The target was an archaeal ribbon-helix-helix protein, a CopG domain-containing protein.

Target sequence: MMKMRVSAATKQAHRYVYPVDLKDVNESLDIIVEKVGCSKADAIRDAIRHYAEYVHGLEVATYRSISNEQAKKDVQDYIKGKERIAADDISDALRIDMGMVNEALLELWQEGWVEPE

Starting binder sequence: MSAEEKEHRKLVSQLMILARHLKELYKDTDPEAVAEFEEVLRIAPKMTIPELRAMLKEYFMELAALVINYPVRIVRN

This is the structural model for those sequences.
């Protein structure tokens, strides 16, 4: 398995700072700090981590559980009669994850049905 | 021309299309990637069909990951 190309090691090690005004969420932060017993910085990091896991779970739950063969058939049927379409629009319309859409489009390109622009 | 020769020519053409797109996307940010794509453009006609298919898939998936909302054109077959 080939990994994505990665830039050279980070030039600014261990620093990723984005200033954010917390005024509108300070009460929520105080609740987390009080109930969990952690620092404000830790509470913020944990909340982001937790919400990312939640959002990831929603994304997985919204896609159809189908075979690559069925995905290709559905993609081919969906694009019939169209002249041009974006891959993300196919994914959204059919509720097929982008990996499967990309596999389907590659096969359809090899078979002469589509081509990337 | 034989069926195998037609398939080879098609795969070379498709891989060169992808290599040129990827080269353009990386031209200002990653000279090592650009050099890789230029080497592929040079050697693609000499690659075997299995090698071409494997690299075509790899390059297509990389392009798909890099281009948000990439368009495809429907060609009739």
């Amino acid at each position: 398995m080939m990994k994505m190309r990665v830039s050279a090691a980070t030039k600014q090690a261990h620093r990723y700072v984005y200033p954010v005004d917390l005024k509108d969420v300070n009460e929520s932060l105080d609740i987390i700090v009080e109930k969990v017993g952690c620092s404000k910085a830790d509470a913020i990091r944990d909340a982001i981590r937790h919400y990312a896991e939640y959002v990831h779970g929603l994304e997985v739950a919204t896609y159809r559980s189908i075979s690559n063969e069925q995905a290709k058939k559905d993609v081919q049927d969906y694009i019939k009669g169209k002249e041009r379409i974006a891959a993300d629009d196919i994914s959204d319309a059919l509720r097929i994850d982008m990996g499967m859409v990309n596999e389907a489009l590659l096969e359809l390109w090899q078979e002469g049905w589509v081509e990337p622009e | 021309m034989s069926a195998e020769e037609k398939e080879h020519r098609k795969l070379v053409s498709q891989l060169m299309i992808l290599a040129r797109h990827l080269k353009e996307l990386y031209k200002d940010t990653d000279p090592e990637a650009v050099a890789e794509f230029e080497e592929v453009l040079r050697i693609a006609p000499k690659m075997t069909i299995p090698e071409l298919r494997a690299m075509l898939k790899e390059y297509f998936m990389e392009l798909a990951a890099l281009v948000i909302n990439y368009p495809v054109r429907i060609v009739r077959n």

All structures and binding effects described here were computed rather than measured.

The first design made Q14V+E58L in the starting binder. Q14, in helix 1, lay against target W109, while E58, in helix 3, had no consistent partner on the target. The variant was a poorer predicted binder, so the starting sequence remained the working design. It could not be placed reliably on the target. A short, branched valine may have covered W109 less well, but the effects of the two mutations could not be separated.

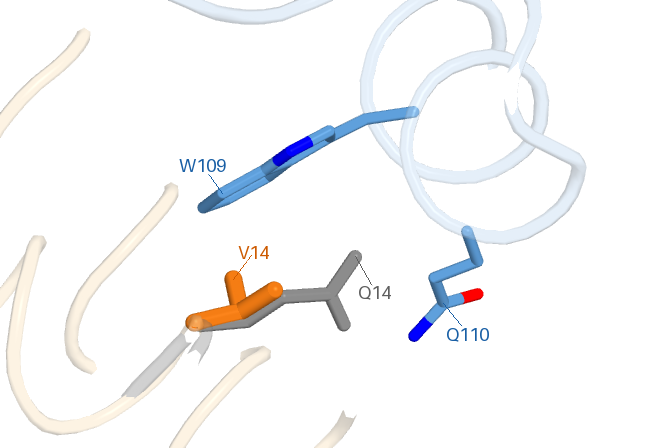
Q14V overlaid on the earlier pose beside target W109 and Q110, with the old side chain gray, the new one orange and target residues blue. In every panel, a dashed line is a polar contact in that particular model; the description keeps to bonds found in a majority of the models.

L18F+R76I changed another helix 1 neighbor of target W109, L18, along with R76, a loop residue that grazed target G112. The modelled interaction got weaker, and the pair was dropped. No dependable binding arrangement emerged. Crowding near W109 by the larger phenylalanine was one possible cause, and loss of the arginine another.

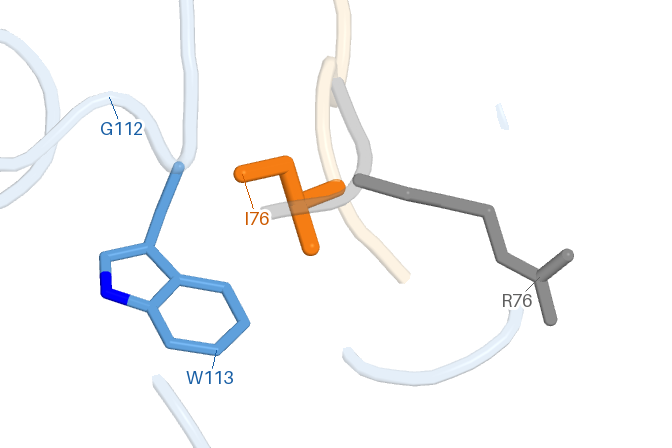
R76I with target G112 and W113.

F60H replaced a helix 3 phenylalanine nestled among target N102, L105, L106 and W109. This mutation was predicted to be severely damaging and was discarded. The binder's position became uncertain. Histidine is smaller and much more polar than phenylalanine, so it probably made a poor match for this largely hydrophobic face of the target helix.

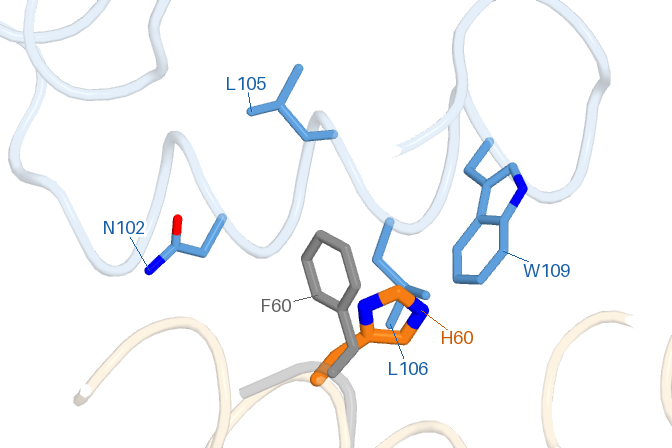
F60H overlaid on the earlier pose among target N102, L105, L106 and W109.

D30W altered a binder loop where the aspartate made no lasting contact with the target. Predicted binding was essentially unchanged, and the working design stayed as it was. The tryptophan found no partner either, which suggested that hydrophobic bulk offers little without a surface to meet. Elsewhere, the salt bridge from binder K57 to target E103 disappeared at no evident cost.

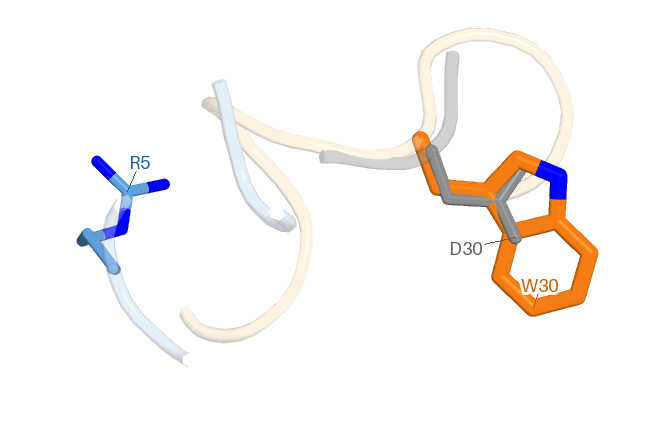
D30W with target R5.

In helix 1, I17F exchanged an isoleucine that rested on target W109. The modelled interaction got much stronger, and this became the working design. F17 still met W109 but also reached target P116 and E117. Its larger, flat ring probably helped by bridging the target's helix and its terminal strand. Binder Q14 gained a hydrogen bond to target Q110, and binder I68 a backbone hydrogen bond with target D88. Meanwhile, binder H21 lost its bond to E117, and binder L56 drew away from target L106 and Q110.

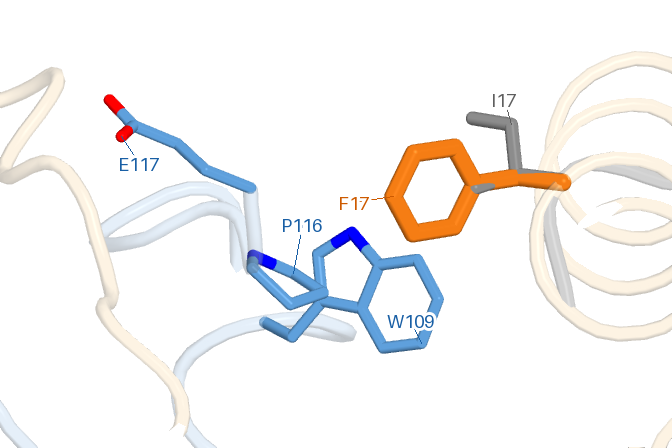
I17F with target W109, P116 and E117.

K57R+V72I combined two conservative changes. K57, in helix 3, formed a salt bridge with target E103 and touched L106. V72, in the binder's strand, paired its backbone with target I85 and contacted I85, L105 and E115. The result was a poorer predicted binder and was set aside. R57 preserved the lysine's contacts, while I72 kept the backbone pairing and L105 but traded its other packing for target V114 and P116. The I68 bond to target D88 also vanished, though none of these changes clearly explained the decline.

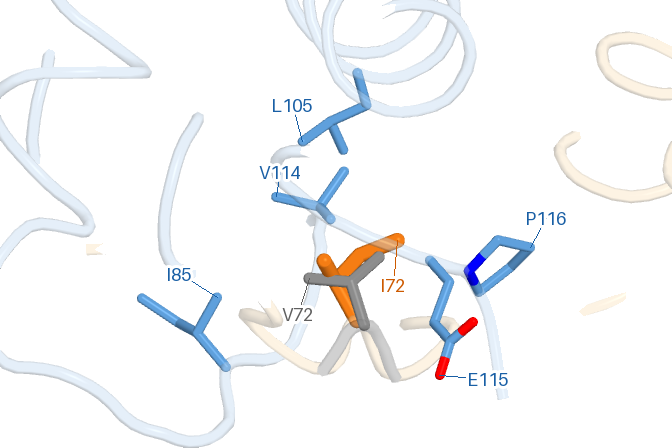
V72I with target I85, L105, V114, E115 and P116.

L18Q+L56I changed two leucines, in helices 1 and 3, that both pressed against target W109. Together the mutations were predicted to be highly damaging, and neither was kept. The complex had no trustworthy geometry to inspect. A polar glutamine may have disrupted the hydrophobic surroundings of W109, although isoleucine's different branching could also have contributed.

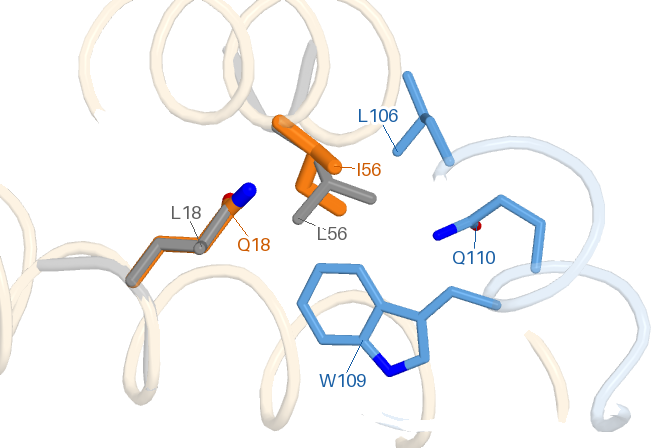
L18Q+L56I overlaid on the earlier pose with target L106, W109 and Q110.

Next came A64V+P71D. A64, in helix 3, touched target N102, while P71, in the strand, lay on target R84 and shared a backbone hydrogen bond with E117. The modelled interaction got far weaker, and the pair was rejected. Both new residues retained those contacts, but the binder shifted, and its F60 lost target L105. D71 also placed a negative charge close to target E117. Repulsion was a plausible cause, though the added bulk of V64 could not be excluded.

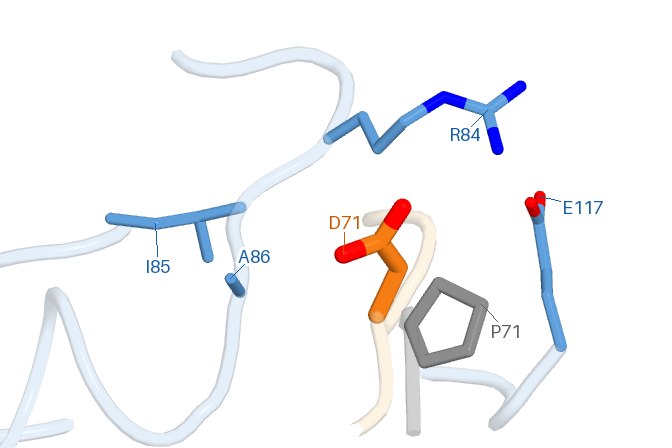
P71D with target R84, I85, A86 and E117.

F17Y+R73K modified the ring that spanned target W109, P116 and E117, together with a strand arginine. R73 held target E115 through both a backbone hydrogen bond and a salt bridge, and leaned on E117. This design was a much poorer predicted binder and went no further. Y17 kept W109 and P116 and hydrogen-bonded to the backbone of P116 and E117, while K73 kept its backbone bond but lost the salt bridge. That loss, or the cost of stripping water from the tyrosine hydroxyl, may have outweighed the new bonds.

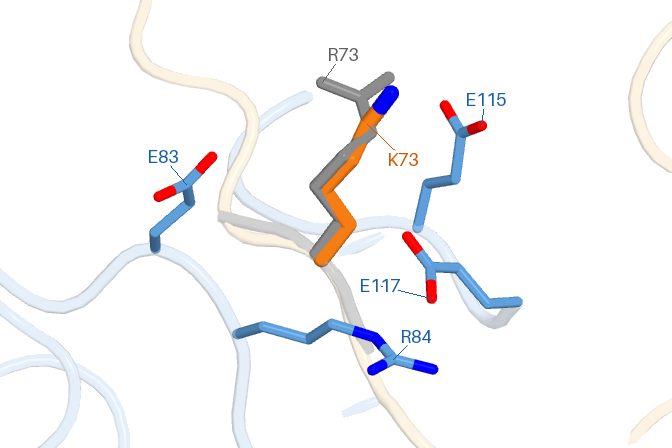
R73K with target E83, R84, E115 and E117.

K57R+L63F made two changes in helix 3, where K57 engaged target E103 and L106 and L63 had no regular contact with the target. The combination was predicted to be advantageous and became the working design. R57 had the same partners as the lysine, and F63 stayed off the interface. Binder P71 gained contact with target E117, while the I68 bond to target D88 was lost. The contacts did not explain the gain. Since K57R had also appeared in a poorer design, the accompanying mutation seemed to matter.

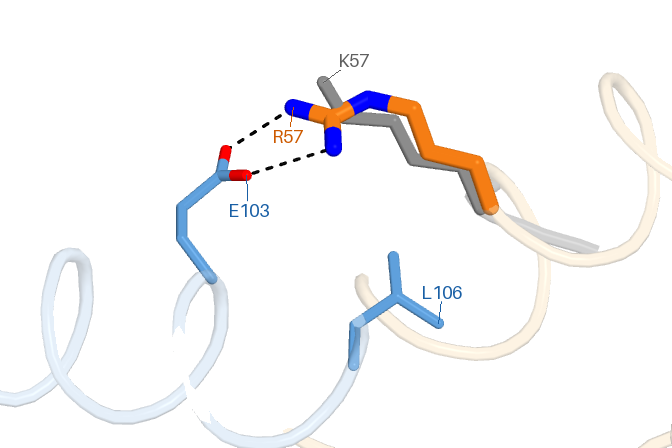
K57R with target E103 and L106.

Q14W+N69W introduced tryptophans at Q14, which sat against target W109, and at N69, a loop residue that only skimmed target A86, A87 and D88. The modelled interaction got much weaker, so both were discarded. W14 touched target W109 and Q110, and W69 remained peripheral. However, the binder moved, separating its F17 from W109 and breaking the hydrogen bond from its K10 to the Q110 backbone. The extra bulk probably displaced more useful contacts than it supplied.

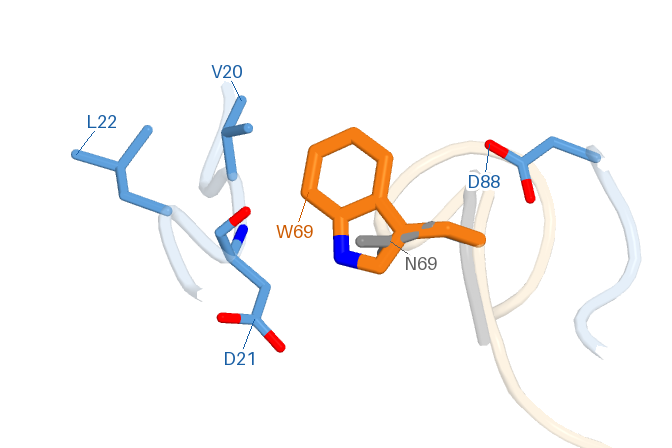
N69W with target V20, D21, L22 and D88.

D30G+I68P changed two binder loop residues, of which D30 had no stable target partner and I68 touched target M98. The variant was a better predicted binder and took over as the working design. G30 stayed clear of the target, while P68 gave up M98 and formed a backbone hydrogen bond with target D88. Binder Y70 also reached target P116, and binder V72 moved its packing from target I85 and E115 to V114. Proline may have held the loop in a shape suited to pairing, although the glycine could have shared the credit.

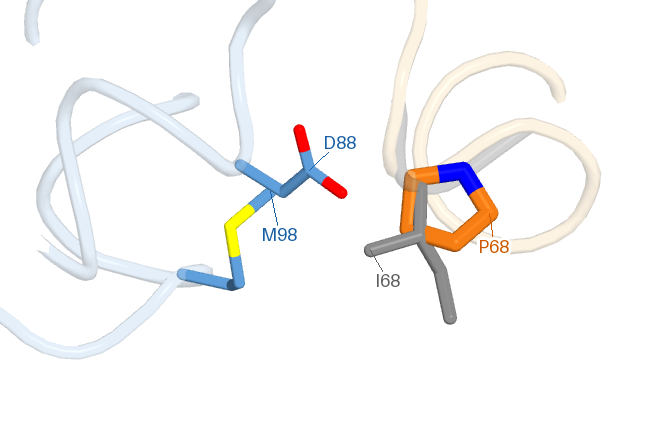
I68P with target D88 and M98.

L56I was then made alone, at the helix 3 leucine that contacted target W109. It was predicted to be tolerated but brought no gain and was not adopted. I56 left W109 and only brushed target L106 and Q110. The leucine's contact therefore seemed dispensable, which pointed to L18Q as the likelier problem in L18Q+L56I, though the working design had changed in between.

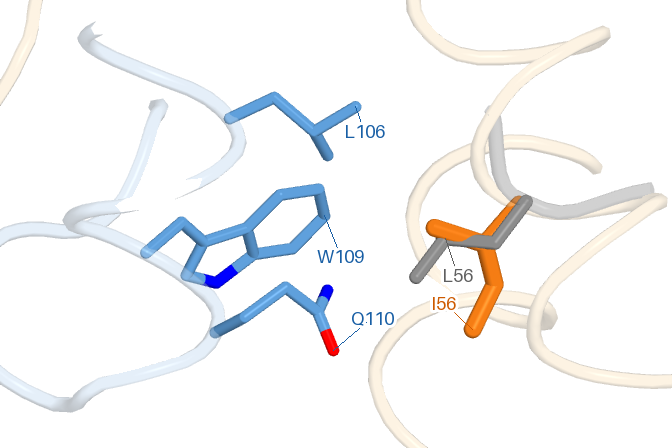
L56I with target L106, W109 and Q110.

F17Y+A64E altered the phenylalanine lying across target W109, P116 and E117 and the small alanine beside target N102. The pair was predicted to be very damaging and was dropped. Y17 kept W109 and P116 and hydrogen-bonded to the E117 backbone. E64 still touched N102, but binder Y70 lost its hydrogen bonds to target N102 and A87. The longer, charged glutamate may have unsettled Y70. Tyrosine at position 17 was also suspect, having now appeared in two much poorer designs, though never alone.

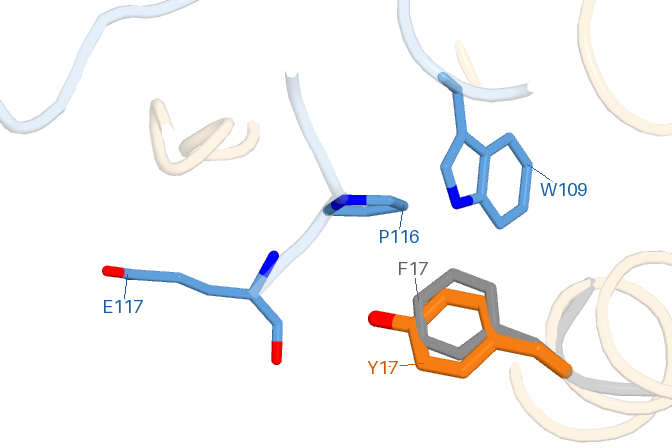
F17Y with target W109, P116 and E117.

F17W+V72I enlarged the same ring over target W109, P116 and E117, as well as V72, which paired with the target I85 backbone and touched L105 and V114. The modelled interaction held about steady, and the working design was retained. W17 kept P116 and E117 but lost W109, while I72 added side-chain contact with I85. Both sites apparently had room for a larger hydrophobic residue, although a gain at one could have masked a loss at the other.

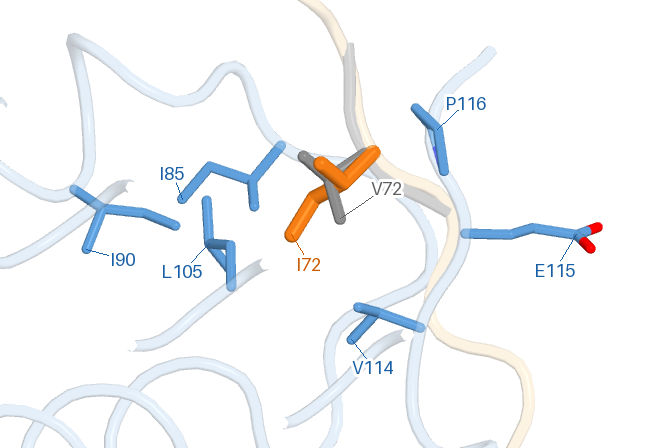
V72I with target I85, I90, L105, V114, E115 and P116.

R76I by itself replaced a loop arginine that now lay against target W113 and shared a backbone hydrogen bond with it. The variant was an equivalent predicted binder and was not carried forward. I76 made no persistent target contact, suggesting that this position contributed little. In hindsight, L18F was the more probable burden in L18F+R76I, although that pair had been made in a different background.

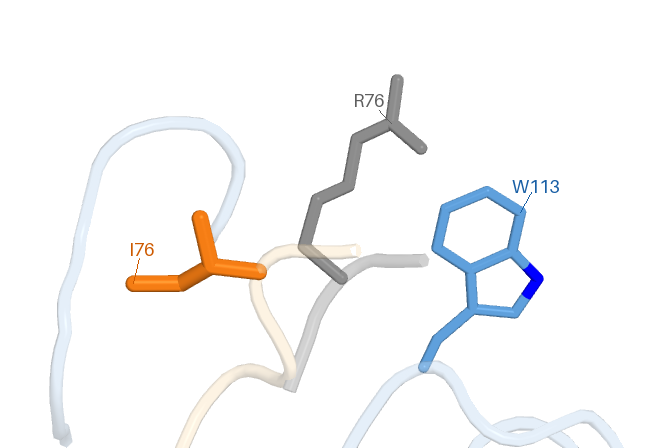
R76I with target W113.

R73N+N77T changed R73, which formed salt bridges with target E115 and E117, and the terminal N77, which lightly touched target W113. The mutations were predicted to be tolerated, and the working design stayed unchanged. N73 lost both salt bridges but kept the backbone bond with E115, and T77 remained marginal. Binder P71 and V72 regained packing on target R84, I85 and E115, which may have compensated. A missing salt bridge alone thus seemed unlikely to explain F17Y+R73K, adding to the suspicion on tyrosine.

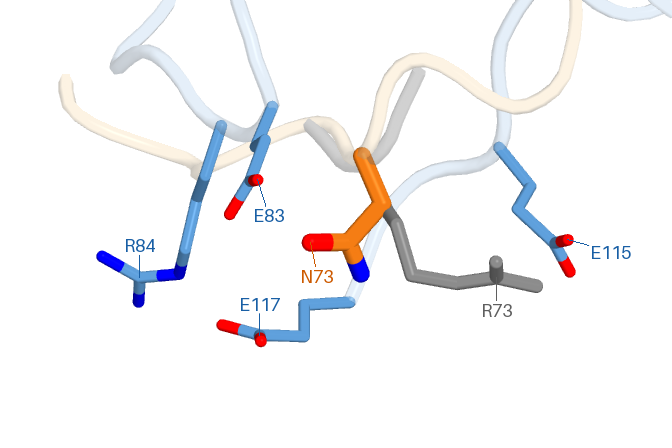
R73N with target E83, R84, E115 and E117.

The best design overall carried I17F+D30G+K57R+L63F+I68P and was a far better predicted binder than the starting sequence.

Final binder sequence: MSAEEKEHRKLVSQLMFLARHLKELYKDTGPEAVAEFEEVLRIAPKMTIPELRAMLREYFMEFAALVPNYPVRIVRN

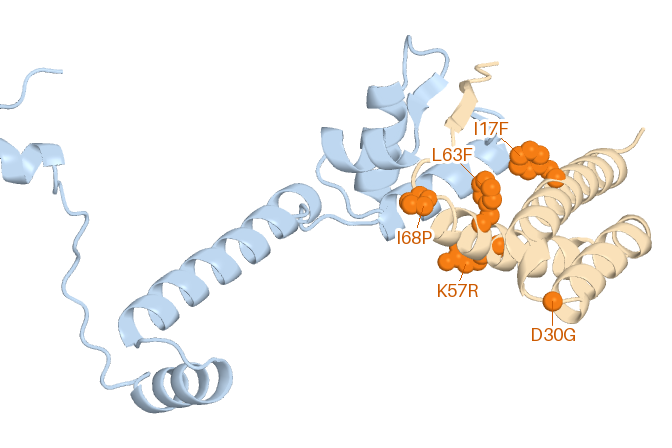
The whole final complex, with the target pale blue, the binder pale orange and side chains that differ from the start as orange spheres.

Taken together, the predictions favored a binder that covered target W109 and the neighboring helix face with hydrophobic side chains. The clearest preferences were phenylalanine at binder position 17, reaching from W109 to target P116 and E117, and phenylalanine at position 60. Paired mutations gave more tentative support to leucine at 18, glutamine at 14 and a small alanine at 64. Either lysine or arginine at 57 could pair with target E103.

The predictions also favored backbone pairing from binder positions 68 to 75 with target E83 to D88 and W113 to E117. In the best design, binder P68 led into this stretch, and Y70, V72, I74 and V75 supplied aromatic and aliphatic packing. The salt bridges of binder R73 and the contacts of R76 appeared optional. The changes to avoid were histidine at binder position 60 and, less certainly, tyrosine at 17, a polar or bulkier residue at 18, acidic residues at 64 or 71, and tryptophans at 14 and 69 together.